The starting design was a 120-residue nanobody, modeled against a bacterial GIY-YIG nuclease family protein.

Target sequence: MEEWHLYLVRTRAGALYTGVAKDVDRRLVEHEASKGKGAKYLRSKGPFKLTYQARIGSRALALKVEAGVKRLSKQKKEELVAAKPKREALLKILAIQSSA

Starting nanobody: QVKLQQSGGGLVQPGGSLRLSCAASESISSDAVAGWYRQAPGNQRELVATINSGSIGRYADSVKGRFTISRDNAKNTVYLQMNNLEPGDTAVYYCNLLMRPRGGLKTLYWGQGTQVTVSS

Predicted structure:
Amino acid sequence: MEEWHLYLVRTRAGALYTGVAKDVDRRLVEHEASKGKGAKYLRSKGPFKLTYQARIGSRALALKVEAGVKRLSKQKKEELVAAKPKREALLKILAIQSSA
Amino acid sequence: QVKLQQSGGGLVQPGGSLRLSCAASESISSDAVAGWYRQAPGNQRELVATINSGSIGRYADSVKGRFTISRDNAKNTVYLQMNNLEPGDTAVYYCNLLMRPRGGLKTLYWGQGTQVTVSS
């Protein structure tokens, strides 16, 4: 059963990058180790530290969550990282309703 | 910080074997993910093998059947057994380890590299 996760990584410069993946570990390795398989934005910005990960569920819901987190200010993203909310709390923070 | 110390490289004739080692300075947790990569002169770094937290190895097509990745968590070490070596395997080999260090965040660590040369 496919299950998508939301994650945030911190770049060398201290910025927070938001992504979604079924396999976060594999995705992190791709960002740093594999030419052409990582996110373009993250090129040459490693090393990366995983600051937050939450299990979300369906791809559709994960994309909504990703968009919501990307809209947050840096300060709000830092608050999110510190609080480390689980799925339901994260959805409430983002005002996202889940029908599934 | 976690440091990865590599060993086991060298010069070998075609058809020969080498075992690469990658020792971590901290205990390797069971959920850690490790890999081996290689880079020949003039080429980009390429994936050779990975081993996930379930100890399932995945391999590049060019090395399937010849190379085996393994891990020994009691020795904090990841291995790459390389059999039936070919001149095209000549490269600097790098290990990496994705894990959460004590008191820290999950991070990808790299070894220093070791030269493997396959020459007749």

Numbering is sequential along each chain rather than by an antibody scheme. The binder's CDR3 spanned a target helix, from Asp25 to Ala33, and a strand carrying Lys49, Leu50 and Thr51. From the binder's framework, Tyr37 and Trp110 rested on target Ala33, and Gln44 reached target Lys35. All structures and changes in binding described here were computed, and none was measured.

## Step 1: R58K, L105A, L108I

Framework Arg58 lay near the like-charged target Arg26. In CDR3, Leu105 covered target Lys49 and Thr51, and Leu108 covered target Val29 and Glu32. The predicted verdict was strongly destabilizing for binding, so the starting design remained the baseline, the best so far.

Ala105 only grazed the strand, Ile108 lost target Val29, and Lys58 preserved the charge mismatch. Reduced CDR3 packing probably outweighed a new contact between Trp110 and target Glu32.

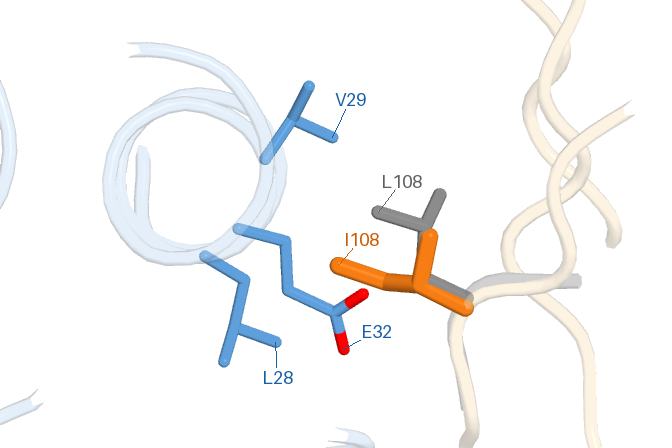
L108I beside target Leu28, Val29 and Glu32, with the old side chain gray, the new one orange and target residues blue. Each close-up shows one of several predicted models, with close polar atoms joined by dashes; the text counts only contacts that most of the models share.

## Step 2: S30T, I56T, M99Y

The binder's Ser30, Ile56 and Met99, one in each CDR, had no steady contact with the target. As modeled, the mutations appeared to impair binding and were dropped.

The replacements made no lasting contact either, although framework Tyr37 gained target Val29. The contacts did not explain the loss.

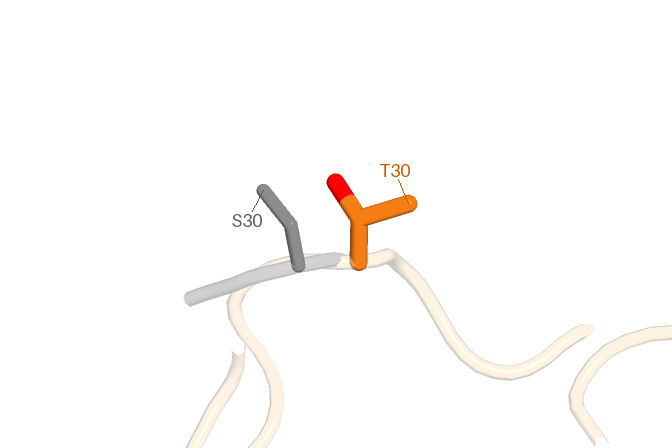
S30T, with no target residue close enough to draw.

## Step 3: L108H

Binder Leu108 sat against Val29 and Glu32 on the target helix. With L108H introduced, predicted affinity held about steady, and the baseline kept leucine.

His108 retained both contacts, added target Leu28 and hydrogen-bonded to its backbone. Binder Tyr37 bonded to the backbone of target Val29, while Trp110 lost target Ala33. The site apparently tolerated a polar ring that could both pack and hydrogen-bond.

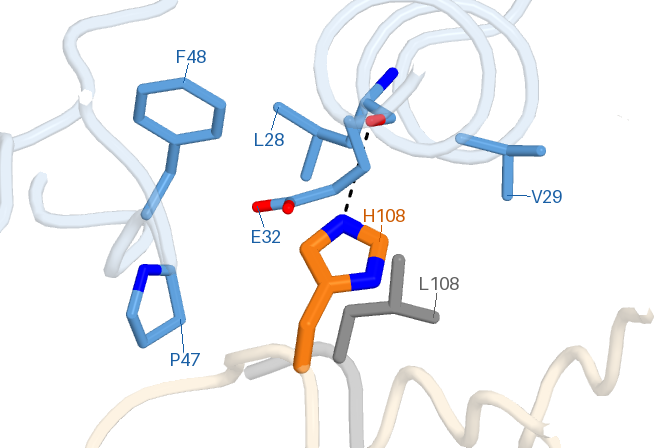
L108H among target Leu28, Val29, Glu32, Pro47 and Phe48.

## Step 4: V33R, R58Y, L98K

Val33 in CDR1 touched target Asp25, Leu98 in CDR3 lay against target Asp25 and Leu28, and Arg58 was near target Arg26. These mutations were predicted to disfavor binding strongly and were discarded.

No reliable binding geometry emerged. Placing a charge where Leu98 had met a target leucine may have been costly, but its effect was not isolated.

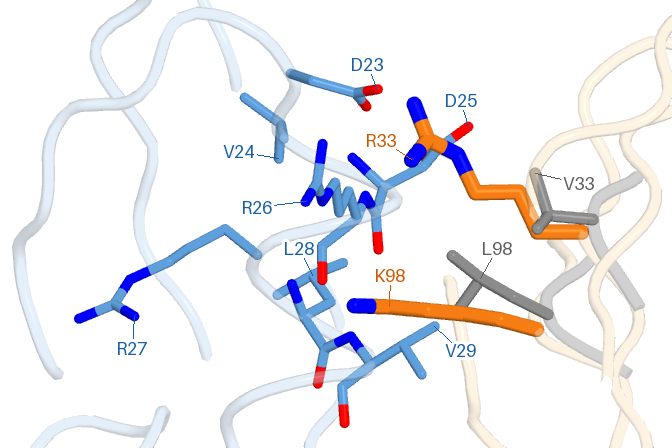
L98K and V33R laid onto the baseline pose, near target Asp25, Arg26, Leu28 and Val29.

## Step 5: M99Y, L105F, T107A

Within CDR3, Met99 had no steady partner, Leu105 covered target Lys49 and Thr51, and Thr107 brushed target Phe48 and Lys49. The combined change helped predicted binding and became the baseline.

Phe105 kept the leucine's contacts and added target Leu50 and Val81, Ala107 settled against target Lys49, and Tyr99 remained unengaged. Binder Trp110 gained a hydrogen bond to target Glu32, while Leu108 lost target Val29. A broad ring and a small methyl group plausibly fitted the strand more closely, though no single mutation could be credited.

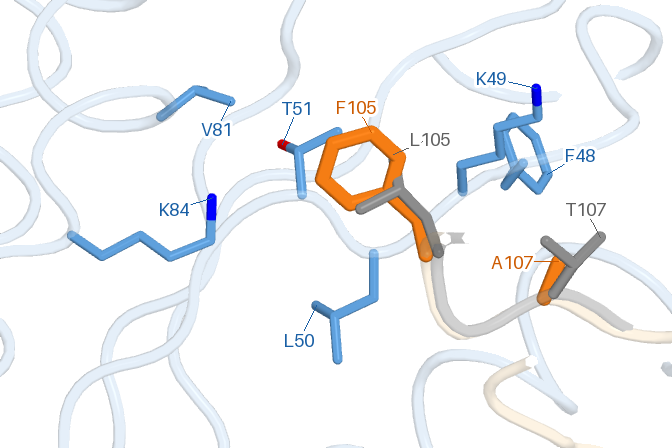
L105F and T107A with target Phe48, Lys49, Leu50, Thr51 and Val81.

## Step 6: F105S, K106Y, L108Y

Binder Phe105 covered the strand and Leu108 touched target Glu32. Lys106 tied helix and strand together, forming a salt bridge with target Asp25 and a backbone hydrogen bond with target Leu50. The computed verdict was severely destabilizing for binding, and the baseline stood.

The binder sat differently, with Ser105 free, Tyr106 on target Lys92, and Tyr108 on target Ala83 and Ile93. Losing both the ring and the salt bridge probably released the original site.

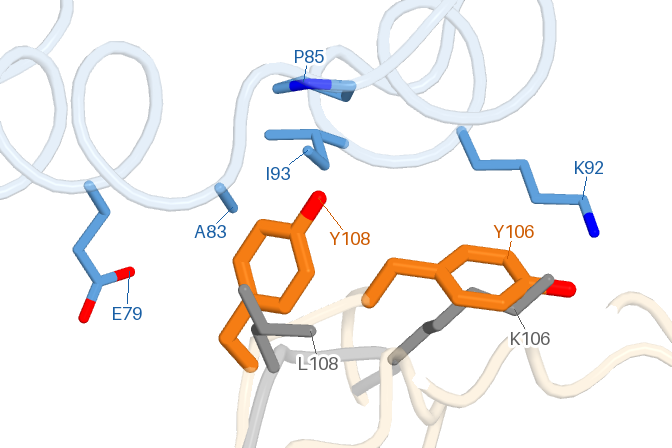
K106Y and L108Y near target Ala83, Lys92 and Ile93, with the old binder laid onto the new pose.

## Step 7: D31F

Asp31 in CDR1 made only glancing contact with target Asp25. The modeled mutation appeared to impair binding greatly and was not kept.

Phe31 found no steady partner and the pose shifted. Binder Val33 and Tyr37 gained helix contacts, but Trp110 lost its hold on target Glu32 and Ala33. The bulky ring may have disturbed CDR1 and acted indirectly.

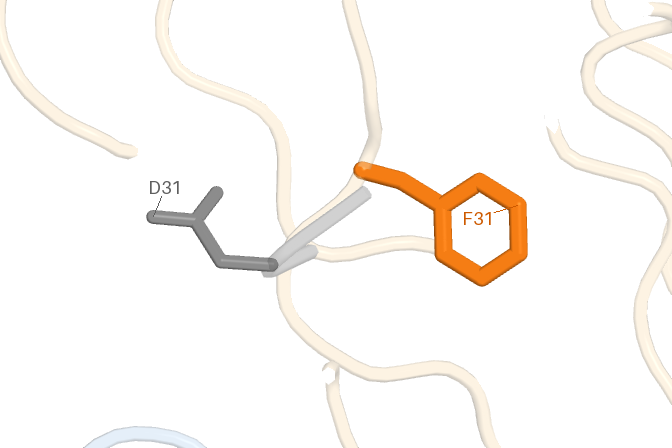
D31F, with the old binder laid onto the new pose and no target residue near enough to draw.

## Step 8: R58Y, F105P, A107T

Binder Arg58 neighbored target Arg26, Phe105 covered the strand and target Val81, and Ala107 met target Lys49. With these mutations introduced, predicted affinity fell sharply, leaving the baseline unchanged.

The variant could not be placed with confidence. Proline removes the aromatic surface and restricts the backbone, which may have upset the neighboring Lys106 pairing with the target strand.

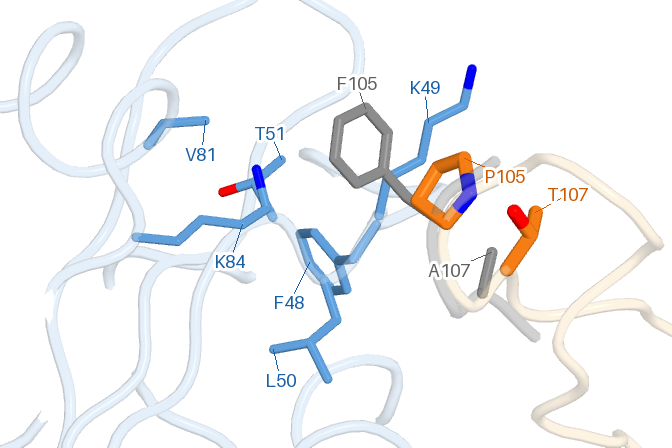
F105P and A107T with target Phe48, Lys49, Leu50, Thr51 and Val81.

## Step 9: R58E, A107G, L108I

Binder Arg58 faced target Arg26, Ala107 touched target Lys49, and Leu108 touched target Glu32. Together the mutations strongly disfavored predicted binding and were set aside.

Glu58 formed a salt bridge with target Arg26 but also approached the like-charged target Glu30. Ile108 gained a backbone hydrogen bond to target Phe48, Gly107 only skimmed the strand, and Trp110 lost target Ala33. Lost packing and glycine's flexibility may have outweighed the new polar contacts.

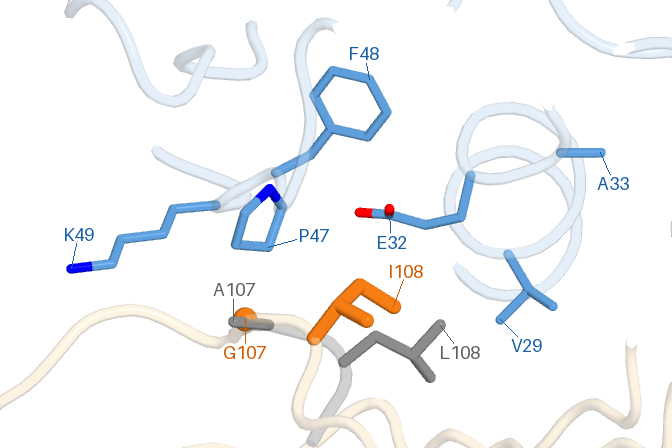
L108I and A107G beside target Val29, Glu32, Phe48 and Lys49.

## Step 10: V33G, N96M, K106W

Binder Val33 and Asn96 lightly touched the target helix, while Lys106 held target Asp25 and Leu50. The change badly hurt predicted binding and was rejected.

In a different pose, Trp106 lay on target Lys92, and neither Gly33 nor Met96 made steady contact. Tryptophan cannot supply lysine's charge, which probably contributed to the relocation.

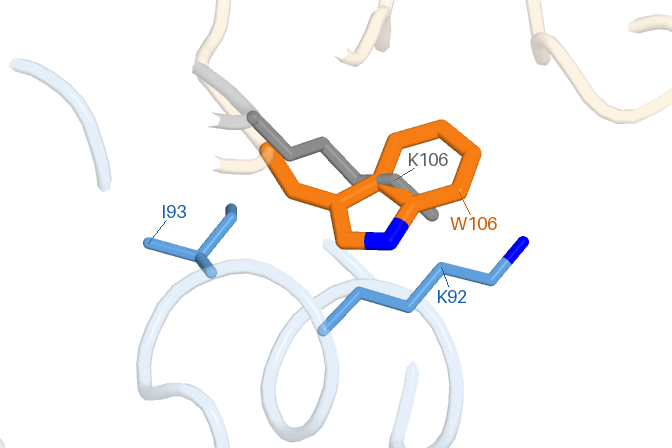
K106W near target Lys92 and Ile93, with the old binder laid onto the new pose.

## Step 11: V33N, R58Y, L108H

Binder Val33 grazed target Asp25 and Val29, Arg58 lay near target Arg26, and Leu108 met target Glu32. The variant was predicted to be strongly destabilizing for binding, so the baseline stayed.

There was no dependable pose to inspect. Because L108H alone had been roughly neutral, albeit on the earlier baseline, suspicion fell on V33N, R58Y or their combination.

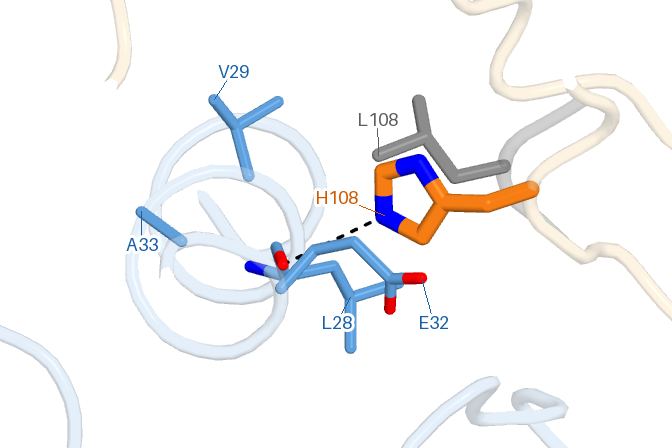
L108H with target Leu28, Val29, Glu32 and Ala33.

## Step 12: A32S, I56T, F105I

Binder Ala32 and Ile56 lacked steady contacts, whereas Phe105 spanned target Lys49 through Thr51 and Val81. In the model, the mutations appeared to impair binding severely, and none was retained.

The binder's placement was uncertain. Isoleucine, branched close to the backbone, may have fitted the strand poorly, though I56T had also featured in the loss at step 2.

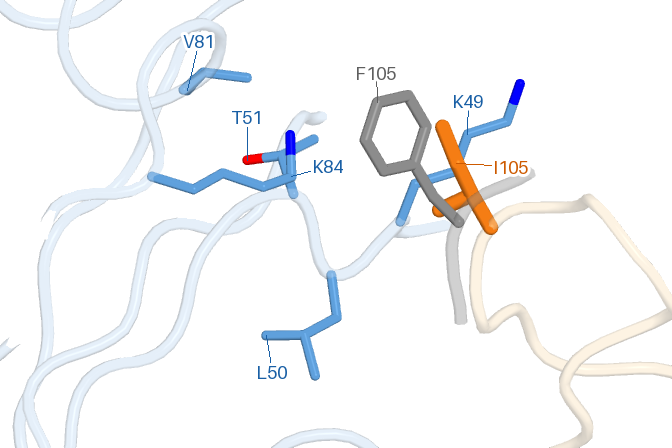
F105I with target Lys49, Leu50, Thr51, Val81 and Lys84.

## Step 13: V33R, K106Y, L108N

Binder Val33 brushed the helix, Lys106 bridged target Asp25 and Leu50, and Leu108 rested on target Glu32. With all three replaced, computed affinity dropped steeply, and the baseline was kept.

No convincing pose resulted. Removal of the salt bridge was again a likely contributor, alongside a long charged side chain in place of the compact valine.

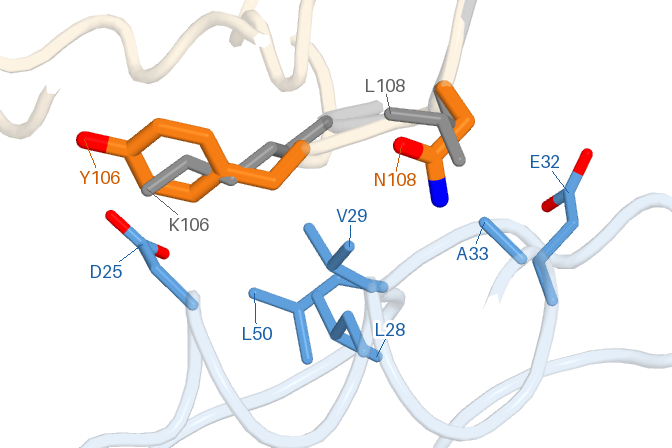
K106Y and L108N laid onto the baseline pose, near target Asp25, Leu28, Glu32 and Leu50.

## Step 14: R58K, F105M, A107D

Binder Arg58 sat near target Arg26, and Phe105 and Ala107 both lay on the strand, sharing target Lys49. These interface mutations were predicted to disfavor binding heavily and were dropped.

The pose shifted, Met105 and Asp107 made no steady contact, and Lys106 lost its backbone bond to target Leu50. Despite their opposite charges, Asp107 did not pair with target Lys49. Added helix contacts apparently could not compensate for leaving the strand.

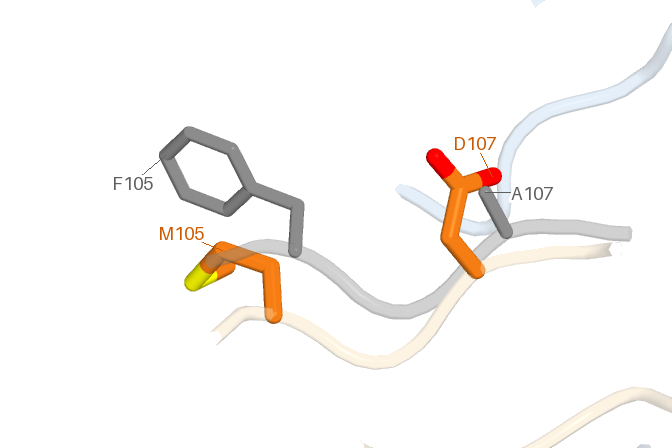
F105M and A107D, with the old binder laid onto the new pose and no target residue in drawing range.

## Step 15: L98M

Binder Leu98 nestled against target Asp25 and Leu28. The L98M change greatly hurt predicted binding, so leucine stayed.

This single conservative swap left no trustworthy pose. The helix probably needed leucine's particular branched shape, since the similarly hydrophobic but more flexible methionine did not substitute.

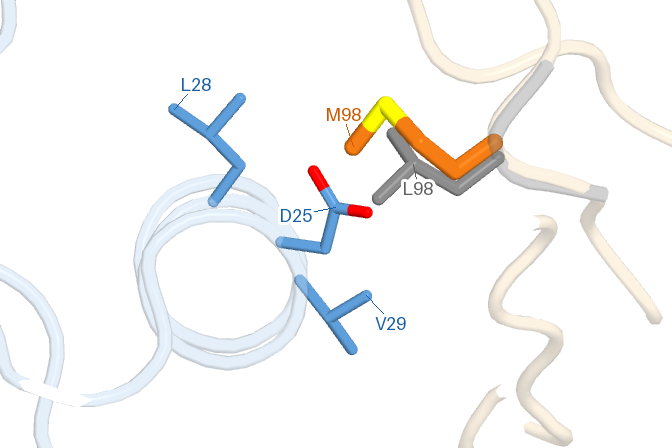
L98M beside target Asp25, Leu28 and Val29.

## Step 16: N96T, L98I, F105S

In CDR3, Asn96 grazed target Ala33, Leu98 met target Asp25 and Leu28, and Phe105 covered the strand. The predicted verdict was destabilizing for binding, and the baseline held.

The binder adopted another pose, with Ile98 on target Arg26 and Val29, Thr96 brushing that valine, and Ser105 unengaged. Altering the packing on both helix and strand probably loosened the original fit.

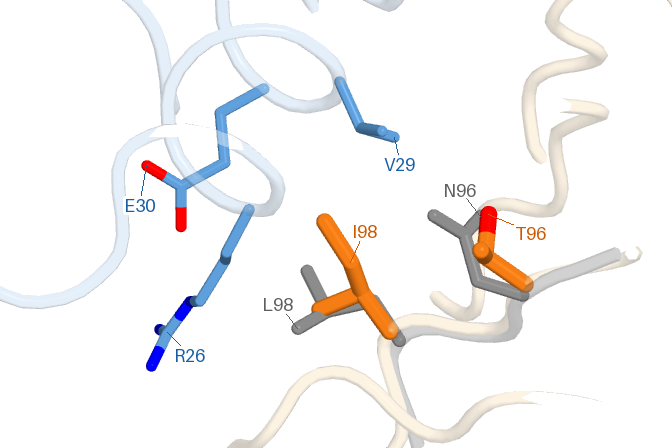
L98I and N96T near target Arg26, Val29 and Glu30, with the old binder laid onto the new pose.

## Step 17: D31L

Binder Asp31 sat at the interface edge, just reaching target Asp25. As modeled, D31L appeared to enhance binding, and it joined the baseline.

Leu31 made no steady contact. Leu108 regained target Val29, while Phe105 gave up target Leu50 and Val81. Removing a negative charge near target Asp25 may have helped, but D31F removed it too and fared far worse. Side-chain shape presumably mattered, in a way the contacts did not explain.

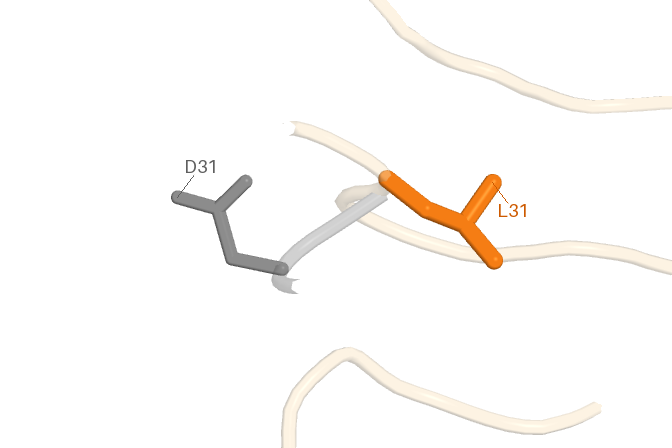
D31L, with the old binder laid onto the new pose and no target residue close enough to show.

## What the target wants

The best design carried D31L, M99Y, L105F and T107A. It was predicted to bind better than the start, with moderate confidence in its interface.

Final sequence: QVKLQQSGGGLVQPGGSLRLSCAASESISSLAVAGWYRQAPGNQRELVATINSGSIGRYADSVKGRFTISRDNAKNTVYLQMNNLEPGDTAVYYCNLLYRPRGGFKALYWGQGTQVTVSS

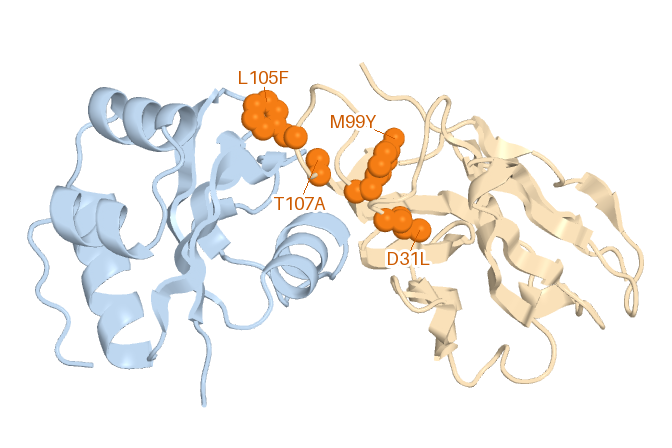
The final complex, with the target pale blue, the binder pale orange and side chains that differ from the start as orange spheres.

The predictions favored a CDR3 that held the target's helix and strand together. On the helix, they favored leucine at binder position 98 against target Asp25 and Leu28, and leucine at 108 against target Val29 and Glu32, with histidine tolerated there. On the strand, they favored aromatic Phe105 with small Ala107, a pair introduced alongside Tyr99. Lys106 linked both surfaces through its charge and its backbone, while framework Tyr37, Gln44 and Trp110 supported the target's Glu32 to Lys35 stretch. At binder position 31, leucine was preferred to aspartate.

The clearest things to avoid, from single mutations, were methionine at 98 and phenylalanine at 31. The predictions also went against every variant that replaced binder Lys106, Val33 or Arg58, or gave up Phe105 or Ala107, although those mutations always came in combination with others.